Substitutions in a nanobody against a PemK/MazF family toxin

The target is a PemK/MazF family toxin from a type II toxin-antitoxin system of Bacillota.

Target sequence: MEKKIMRGDIFYADLGTAIGSEQGGVRPVLIIQNNVGNKYSPTVIIAAITGSKKAEIPTHIMFSKHSSLRSKSTVLLEQIRTIDKSRLMGYIGNTSVRTQKKIDQALAVSIGIQKRKRR

Starting nanobody, numbered sequentially along the chain: EVQLLESGGGEVQPGGSLRLSCAASGFTVSDYKMSWYRQAPGKQREWVSTITRSGRTGYAESVKGRFTISRDNAKNTLYLQMSSLRAEDTAVYYCAKVEIGKRRLDYWLLSWGQGTLVTVKP

In silico complex, binder last:
């Protein structure tokens, strides 16, 4: 009857036309928006997931195993977007607490959030 | 009154094909996101495919390249063309109308048909 949209969920979504190196088209996405936003906003914040091989950089988190994704799927935390919830197509799973911690760190790197010990 | 009636299920050999239909009444199919789901015995109902209002389509990885969702707006009917069927495709298939919840926006409200059984046999 109902499916909740929660942070850490994976959905297929229509990201539309991409330009250049943008991730576009119909693909899996990770919900990275907080759950208060998920509850009350008509939009969600997502990160694109790709099955293509990607360089090992701090903003790329590889799923080592997920039954609903290709075996070489990577979340791209530098490819974040706000999308209307109408772009979501189907729920295909969620992420572990361990993976969500890695995602949190990658997000902080991607948007330049860090504490400095001096100046 | 919203109604969804699935049909076209049956028994088929591995590698075979079937076309499922979902006749809708009480609403216009093209005004909504429409989906197919399936439920195998002893398993949770799982997403198979979606067609958006604009006609964009998406597929679960397990069926991508083998299944095609489409609609005929004149007949107010949703279709699922299935090919290269495998034993793991055996399930009851459900047509679903998808809506965002009115009070909270973190819920999808799904209106279901009664389902049609697809059996893939050796």
């Amino acid at each position: 009857m109902e499916k909740k949209i929660m942070r850490g969920d994976i959905f297929y979504a229509d990201l539309g036309t991409a330009i250049g190196s943008e991730q576009g088209g119909v693909r899996p996405v990770l919900i990275i928006q907080n759950n208060v936003g998920n509850k009350y906003s008509p939009t969600v914040i997502i990160a694109a997931i790709t099955g293509s091989k990607k360089a090992e950089i701090p903003t790329h988190i590889m799923f080592s195993k997920h039954s609903s994704l290709r075996s070489k799927s990577t979340v791209l935390l530098e490819q974040i977007r706000t999308i209307d919830k109408s772009r979501l197509m189907g729920y295909i799973g969620n992420t572990s607490v361990r993976t969500q911690k890695k995602i949190d760190q990658a997000l902080a790197v991607s948007i330049g959030i860090q504490k400095r010990k001096r100046r | 009154e919203v109604q969804l009636l699935e049909s076209g299920g049956g028994e088929v050999q591995p590698g075979g094909s079937l076309r499922l239909s979902c006749a809708a009444s009480g609403f216009t199919v093209s005004d909504y996101k429409m989906s197919w789901y399936r439920q195998a015995p002893g398993k949770q109902r799982e997403w198979v495919s979606t067609i958006t209002r604009s006609g964009r389509t998406g597929y679960a990885e397990s069926v991508k390249g083998r299944f095609t969702i489409s609609r005929d707006n004149a007949k107010n009917t949703l279709y699922l063309q299935m090919s290269s069927l495998r034993a793991e495709d055996t399930a009851v298939y459900y047509c679903a109308k998808v809506e965002i919840g009115k009070r909270r926006l973190d819920y999808w409200l799904l209106s279901w048909g009664q389902g049609t059984l697809v059996t893939v046999k050796p």

All structures and binding outcomes here are computed predictions, and none has been measured.

1. Q: The binder's Lys33, in CDR1, hydrogen-bonds to the backbone of target Ser86 and Leu88. What does K33Q do? A: It is predicted to be harmless, and the starting sequence remains the working design. Gln33 keeps the bond to Leu88 and loses the one to Ser86, which suggests that a neutral donor can stand in for the charged amine.

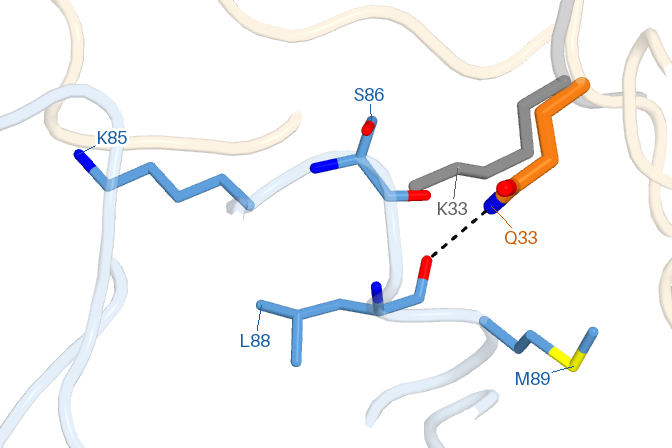
K33Q near target Ser86 and Leu88, with the old side chain gray, the new one orange and target residues blue. The close-ups each come from a single predicted structure, whose polar contacts are dashed; the description keeps to bonds found in a majority of the models.

2. Q: In CDR2, binder Tyr59 only grazes target Tyr12. In CDR3, Trp108 pairs its backbone with target Lys3 and rests against Ile5, Phe11, Leu88, Met89 and Gly90. How do Y59F and W108H fare together? A: Predicted affinity falls, and both are dropped. His108 retains only the contact with Leu88. A small polar ring probably suits this largely hydrophobic patch poorly, though Y59F may share the blame.

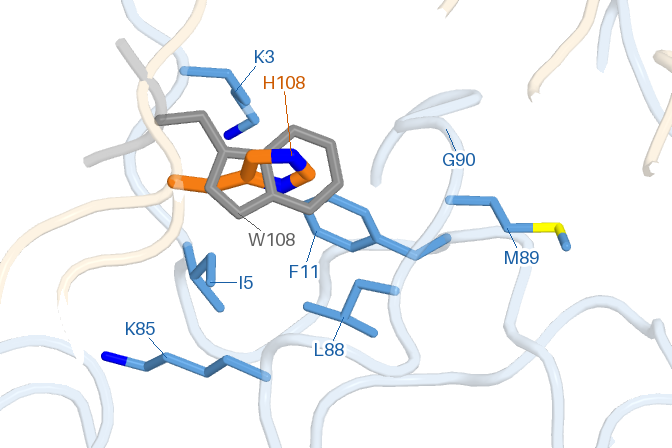
W108H beside target Ile5, Phe11, Leu88 and Met89.

3. Q: Binder Ser35, in CDR1, lies at the edge of target Met89. Leu105, in CDR3, touches target Ser41 and Pro42 while its backbone hydrogen-bonds to Lys39 and Lys85. What follows from S35K with L105Y? A: The variant is expected to be a far weaker binder and is discarded. It cannot be placed reliably on the target, so contacts offer no explanation. Either larger side chain might crowd the interface.

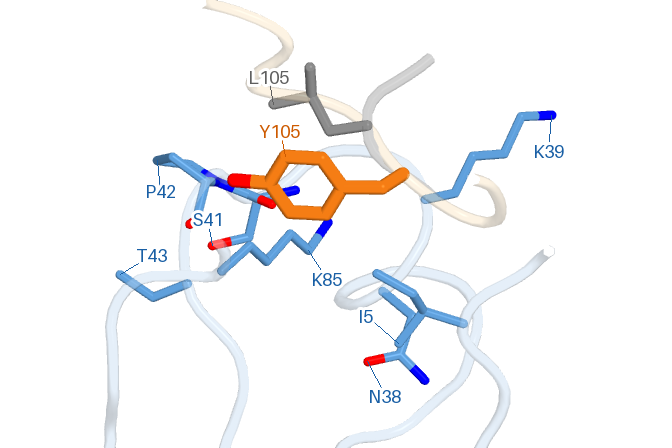
L105Y, overlaid on the working design's pose, near target Lys39, Ser41, Pro42 and Lys85.

4. Q: Binder Trp108 covers the target patch around Ile5, Phe11 and Leu88. What happens with W108Y? A: Predicted affinity is about the same, so tryptophan stays. Tyr108 keeps the backbone pairing with target Lys3, touches Lys3, Phe11, Met89, Gly90 and Tyr91, and hydrogen-bonds to the Met89 backbone. The additions may offset the lost contacts with Ile5 and Leu88.

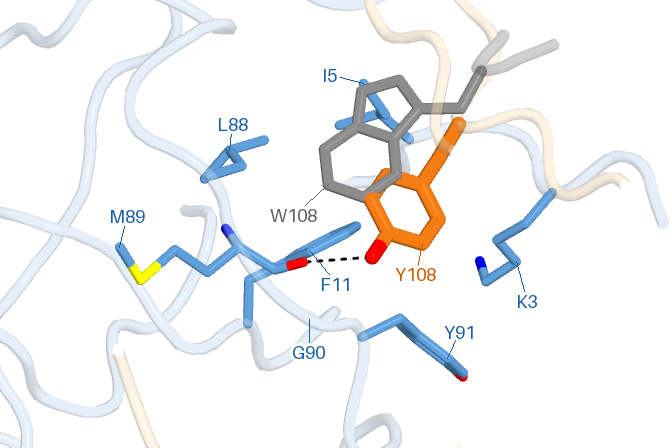
W108Y among target Lys3, Phe11, Met89 and Tyr91.

5. Q: Binder Tyr107, in CDR3, lies against target Glu2 and Lys4 and hydrogen-bonds to the latter, while binder Trp108 occupies the hydrophobic patch. What is the effect of Y107R with W108F? A: The pair is predicted to be harmless but is not adopted. Arg107 forms a salt bridge with Glu2, perhaps cancelled by its closeness to the positive Lys4. Phe108 preserves the backbone pairing and still meets target Phe11, Leu88 and Met89.

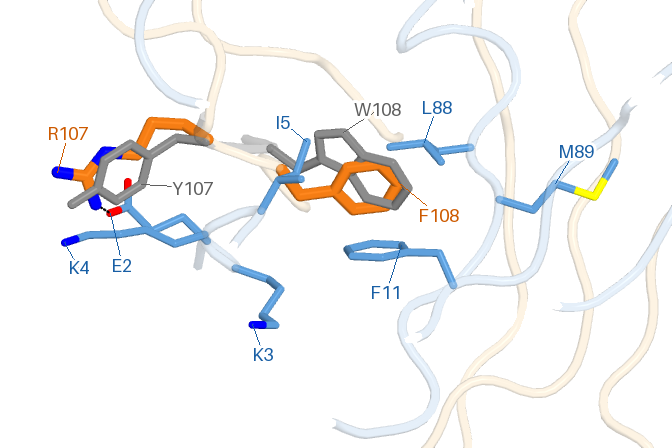
Y107R and W108F with target Glu2, Lys4, Phe11 and Leu88.

6. Q: Binder Arg56, in CDR2, leans on target Asp14 and forms a salt bridge with it. How does R56Y compare? A: It is predicted to weaken binding and is set aside. Tyr56 only brushes target Asp14 and Met89, so the ring appears to give up the charge pair without supplying a close fit in return.

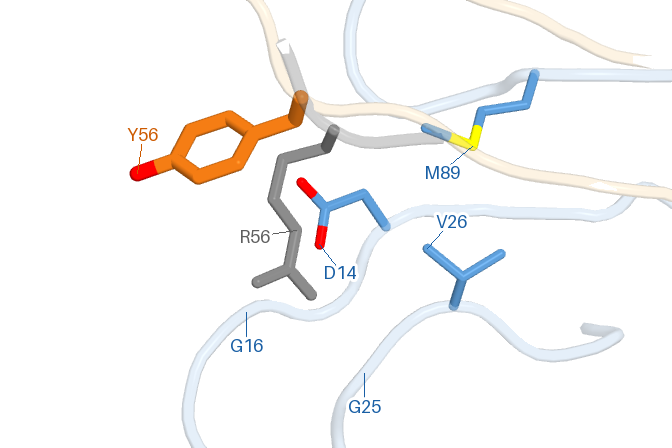
R56Y near target Asp14, Val26 and Met89.

7. Q: What if the same arginine, paired with target Asp14, undergoes R56V instead? A: Predicted affinity rises, and R56V enters the working design. Val56 touches Asp14 with no salt bridge. Elsewhere, binder Ile100 and Asp106 gain contacts with target Lys85 and Asn38, respectively, while binder Thr50 loses its hydrogen bond to the target Met89 backbone. A compact side chain may fit this site well enough to outweigh the lost charge pair.

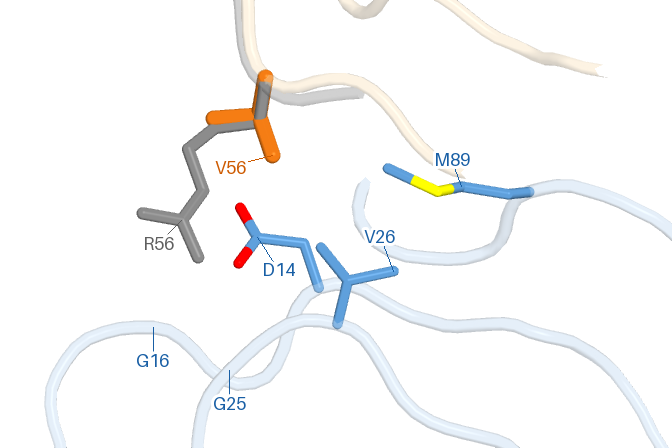
R56V near target Asp14, Val26 and Met89.

8. Q: Binder Val56 now sits against target Asp14. What does V56M do? A: It is predicted to be harmful, and valine stays. Met56 also touches Asp14, while binder Asp106 loses its packing against target Asn38. The local contacts do not explain the difference, although a preference for a short, branched residue would fit the arginine, tyrosine and methionine results alike.

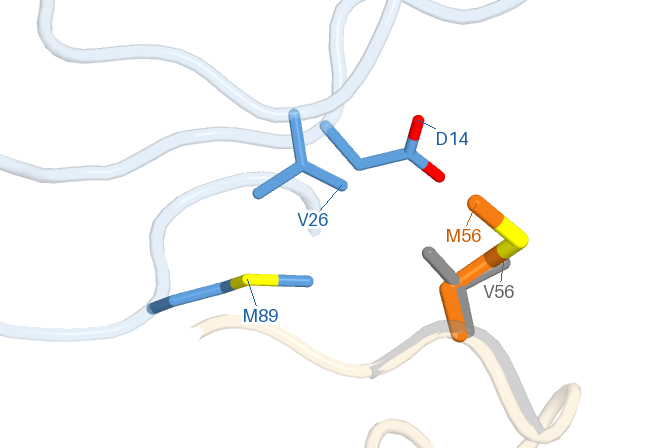
V56M beside target Asp14, Val26 and Met89.

9. Q: Binder Lys33 still bonds to the backbone of target Ser86 and Leu88. How does K33Q fare with Val56 present? A: Predicted affinity hardly moves, and lysine is retained. Gln33 again bonds only to Leu88. Agreement across both backgrounds suggests that the positive charge and the Ser86 bond are dispensable.

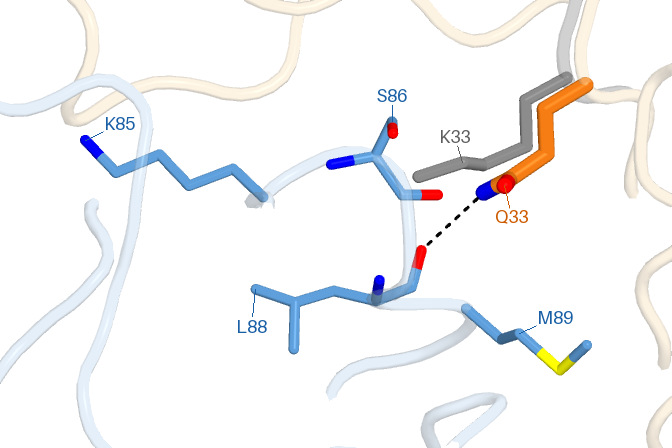
K33Q beside target Ser86, Leu88 and Met89.

10. Q: Binder Tyr107 contacts target Glu2 and Lys4, while Leu109, also in CDR3, scarcely reaches target Met1 and Glu2. What comes of Y107L with L109K? A: The pair is predicted to strengthen binding, and both join the working design. Leu107 keeps the Lys4 contact, Lys109 forms a salt bridge with Glu2, and binder Thr50 regains its bond to target Met89. The new charge pair is a plausible contributor, but this trial cannot divide the credit.

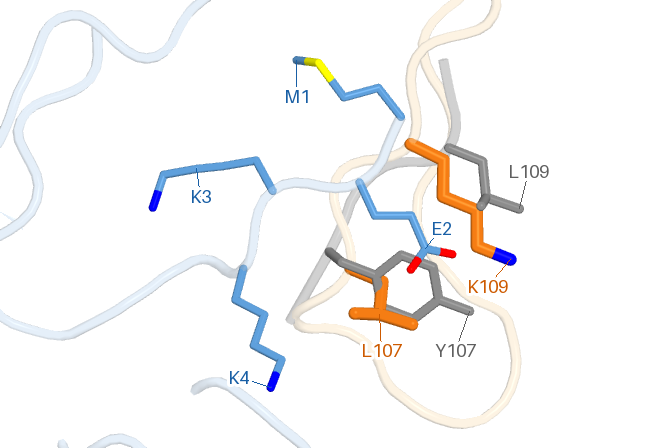
Y107L and L109K along target Met1, Glu2, Lys3 and Lys4.

11. Q: Binder Leu107 rests on target Lys4. What happens when L107Y restores the tyrosine and leaves Lys109 in place? A: Predicted affinity is lower, so leucine stays. Tyr107 reaches target Glu2 as well as Lys4, but binder Lys33, Thr50 and Leu105 lose interactions with target Leu88, Met89 and Tyr40, respectively. Leucine therefore matters in this background, possibly because it lets the rest of the interface settle more closely.

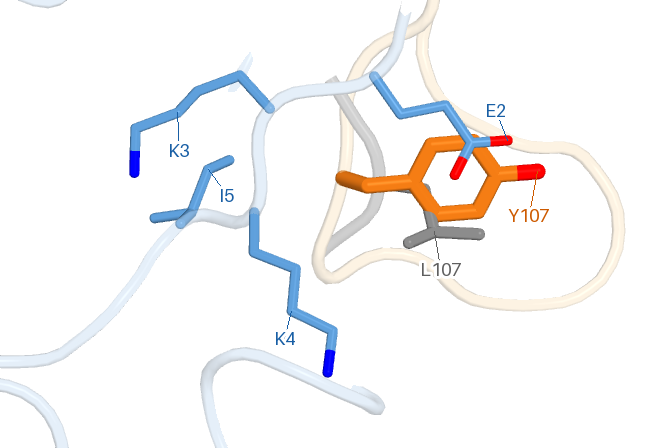
L107Y next to target Glu2 and Lys4.

12. Q: Binder Leu105 lies against target Tyr40, Ser41 and Pro42, with backbone bonds to Lys39 and Lys85. Its CDR3 neighbor Asp106 touches target Lys39 and pairs with the backbone of Ile5 and Asn38. What do L105V and D106Q do together? A: They are predicted to be harmful, and neither is kept. Val105 touches only Lys39, while Gln106 takes over much of the leucine's role and gives up the bonds to Ile5 and Asn38. The loop seems to slip by a residue, and either substitution could be responsible.

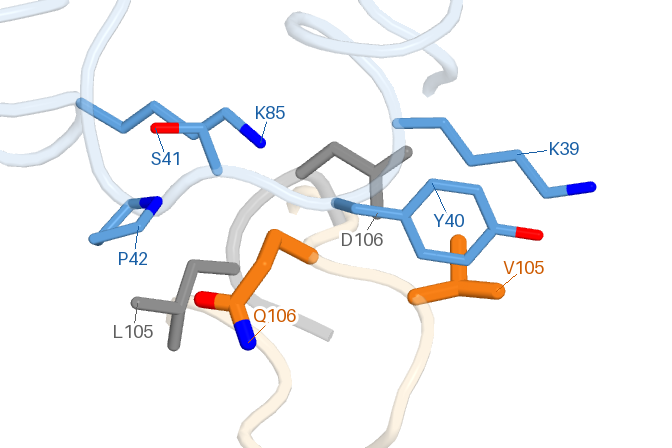
L105V and D106Q near target Lys39, Tyr40 and Lys85, with the earlier binder overlaid on the new pose.

13. Q: Binder Thr57, in CDR2, skims target Val26 and Met89, and Leu110, in CDR3, pairs its backbone with target Met1. What is the result of T57I with L110F? A: Predicted affinity is essentially unchanged, and the working design stands. Ile57 remains peripheral. Phe110 lies against target Met1 and Glu2 without the backbone bond, which may be an even exchange.

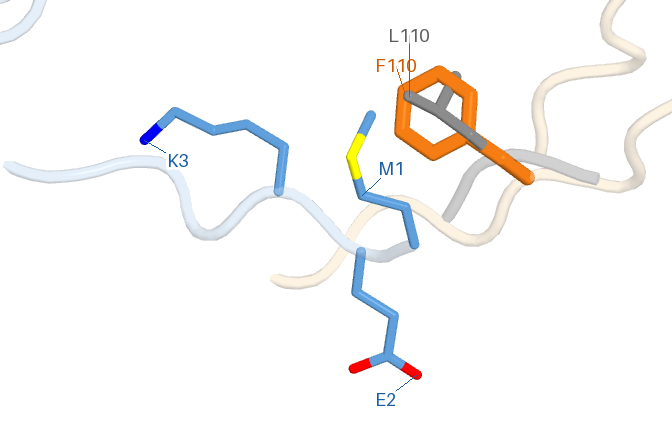
L110F beside target Met1, Glu2 and Lys3.

14. Q: Binder Asp106 makes backbone bonds with target Ile5 and Asn38, and Trp108 pairs with target Lys3 while covering the hydrophobic patch. How do D106L and W108E fare? A: The variant is expected to be a weaker binder and is dropped. Leu106 shifts to target Tyr40, Ser41 and Pro42, Glu108 makes only glancing contact, and those backbone bonds disappear. A carboxylate probably suits the patch badly, but the change at 106 could also displace the loop.

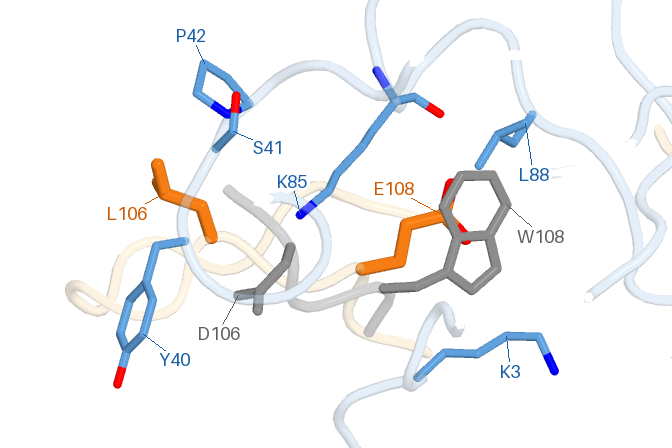
D106L and W108E near target Lys3, Tyr40, Pro42 and Leu88, with the earlier binder overlaid on the new pose.

15. Q: Binder Leu110 holds target Met1 through a backbone bond. What does L110F do alone? A: It is predicted to be harmless, and the working design is left as it is. Phe110 gains contact with target Glu2 and loses the Met1 bond. As in trial 13, the larger ring seems to be accommodated without a net benefit.

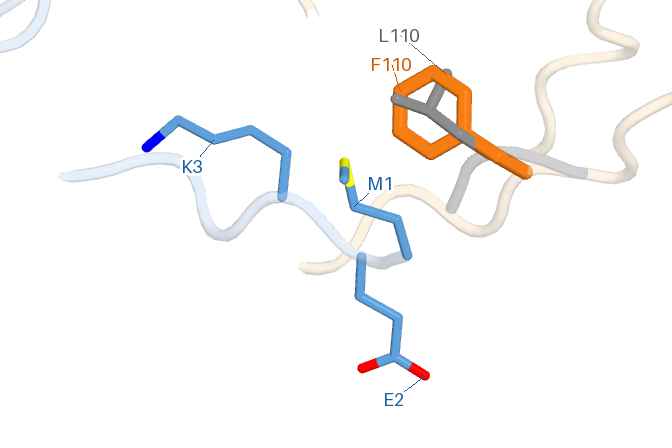
L110F near target Met1 and Glu2.

16. Q: Binder Trp108 touches target Lys3, Ile5, Phe11, Leu88 and Met89, and Leu110 bonds to target Met1. What happens when W108I accompanies L110F? A: Predicted affinity is higher, and both are carried forward. Ile108 gives up Leu88 and Met89 but keeps the other contacts and the Lys3 backbone bond. Phe110 now both touches target Glu2 and bonds to Met1. Since L110F alone is neutral, the gain appears to need W108I, by itself or in combination. A smaller hydrophobic residue may let this stretch align better with the target's N-terminal strand.

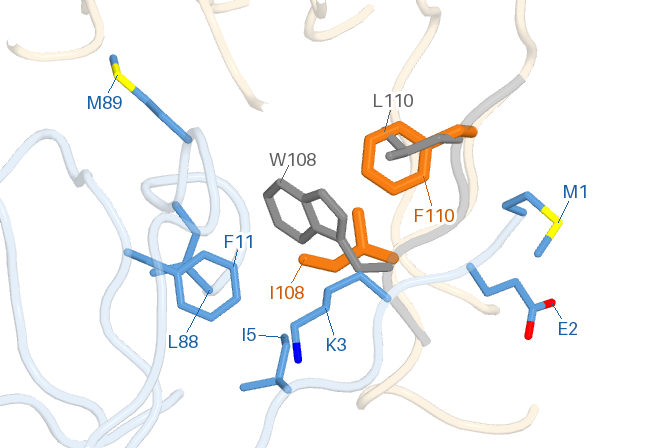
W108I and L110F with target Met1, Glu2, Lys3, Ile5 and Phe11.

17. Q: Binder Lys109 now touches target Glu2 without a salt bridge. What does K109N change? A: Predicted affinity holds steady, and lysine stays. Asn109 hardly reaches Glu2, and binder Phe110 loses its backbone bond to target Met1. Neither interaction seems essential in this background.

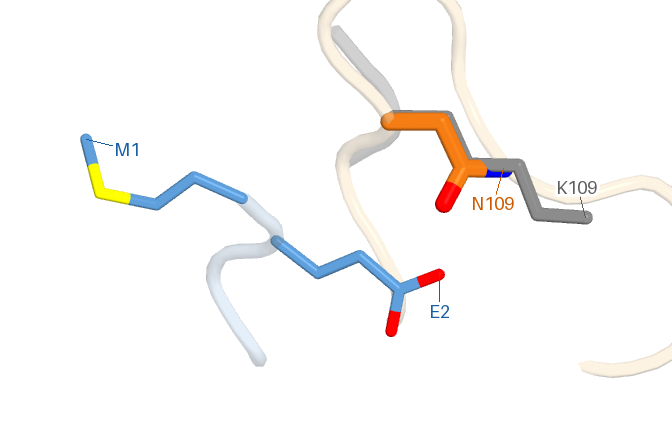
K109N beside target Met1 and Glu2.

18. Q: Binder Arg104, in CDR3, rests against target Lys39, close to the positive charges of that residue and Lys4. Binder Phe110 touches target Glu2 and bonds to Met1. What follows from R104I with F110L? A: The pair is predicted to weaken binding and is not kept. Ile104 preserves the Lys39 contact without the like charge, and Leu110 keeps the backbone bond while its packing shifts to Met1. Elsewhere, binder Glu61 loses its hydrogen bond to target Tyr12, and binder Ile100 and Asp106 lose packing against target Lys85 and Asn38. These losses may outweigh any relief of repulsion, though neither substitution is isolated.

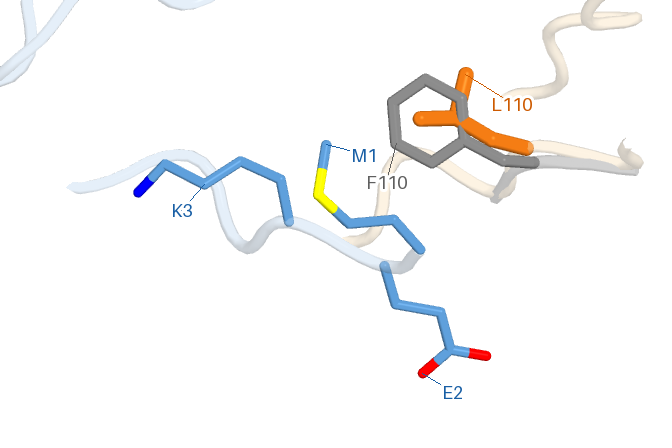
F110L beside target Met1, Glu2 and Lys3.

The best design overall comes from trial 16 and carries R56V, Y107L, W108I, L109K and L110F. Its interface is modelled with confidence, and its predicted affinity is far higher than that of the starting nanobody.

Final sequence: EVQLLESGGGEVQPGGSLRLSCAASGFTVSDYKMSWYRQAPGKQREWVSTITRSGVTGYAESVKGRFTISRDNAKNTLYLQMSSLRAEDTAVYYCAKVEIGKRRLDLIKFSWGQGTLVTVKP

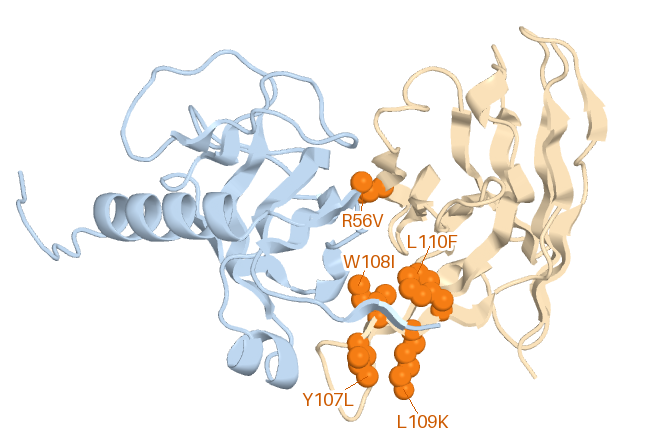
The whole final complex, with the target pale blue, the binder pale orange and side chains that differ from the start as orange spheres.

The predictions favor a binder whose CDR3 backbone pairs with the target's N-terminal segment at Lys3 and Ile5 and with its helix at Asn38 and Lys39. The preferred side chains are Leu105 against target Tyr40 to Pro42, Asp106 beside it, leucine over tyrosine at 107, and a hydrophobic residue at 108 facing target Phe11, best of all isoleucine together with Phe110. Position 109 accepts lysine or asparagine.

Outside CDR3, the predictions favor a compact valine at binder position 56 beside target Asp14, and a hydrogen-bond donor at 33 for the target Leu88 backbone. Binder Trp47 covers target Tyr12, Met89, Gly90 and Ile92, binder Thr50 meets Met89, and binder Glu61 bonds to Tyr12, although no trial varies these positions.

The predictions argue against tyrosine or methionine at binder position 56. With less certainty, because the substitutions come in pairs, they also disfavor histidine or glutamate at 108, replacing Leu105 or Asp106, combining R104I with F110L, and especially combining S35K with L105Y.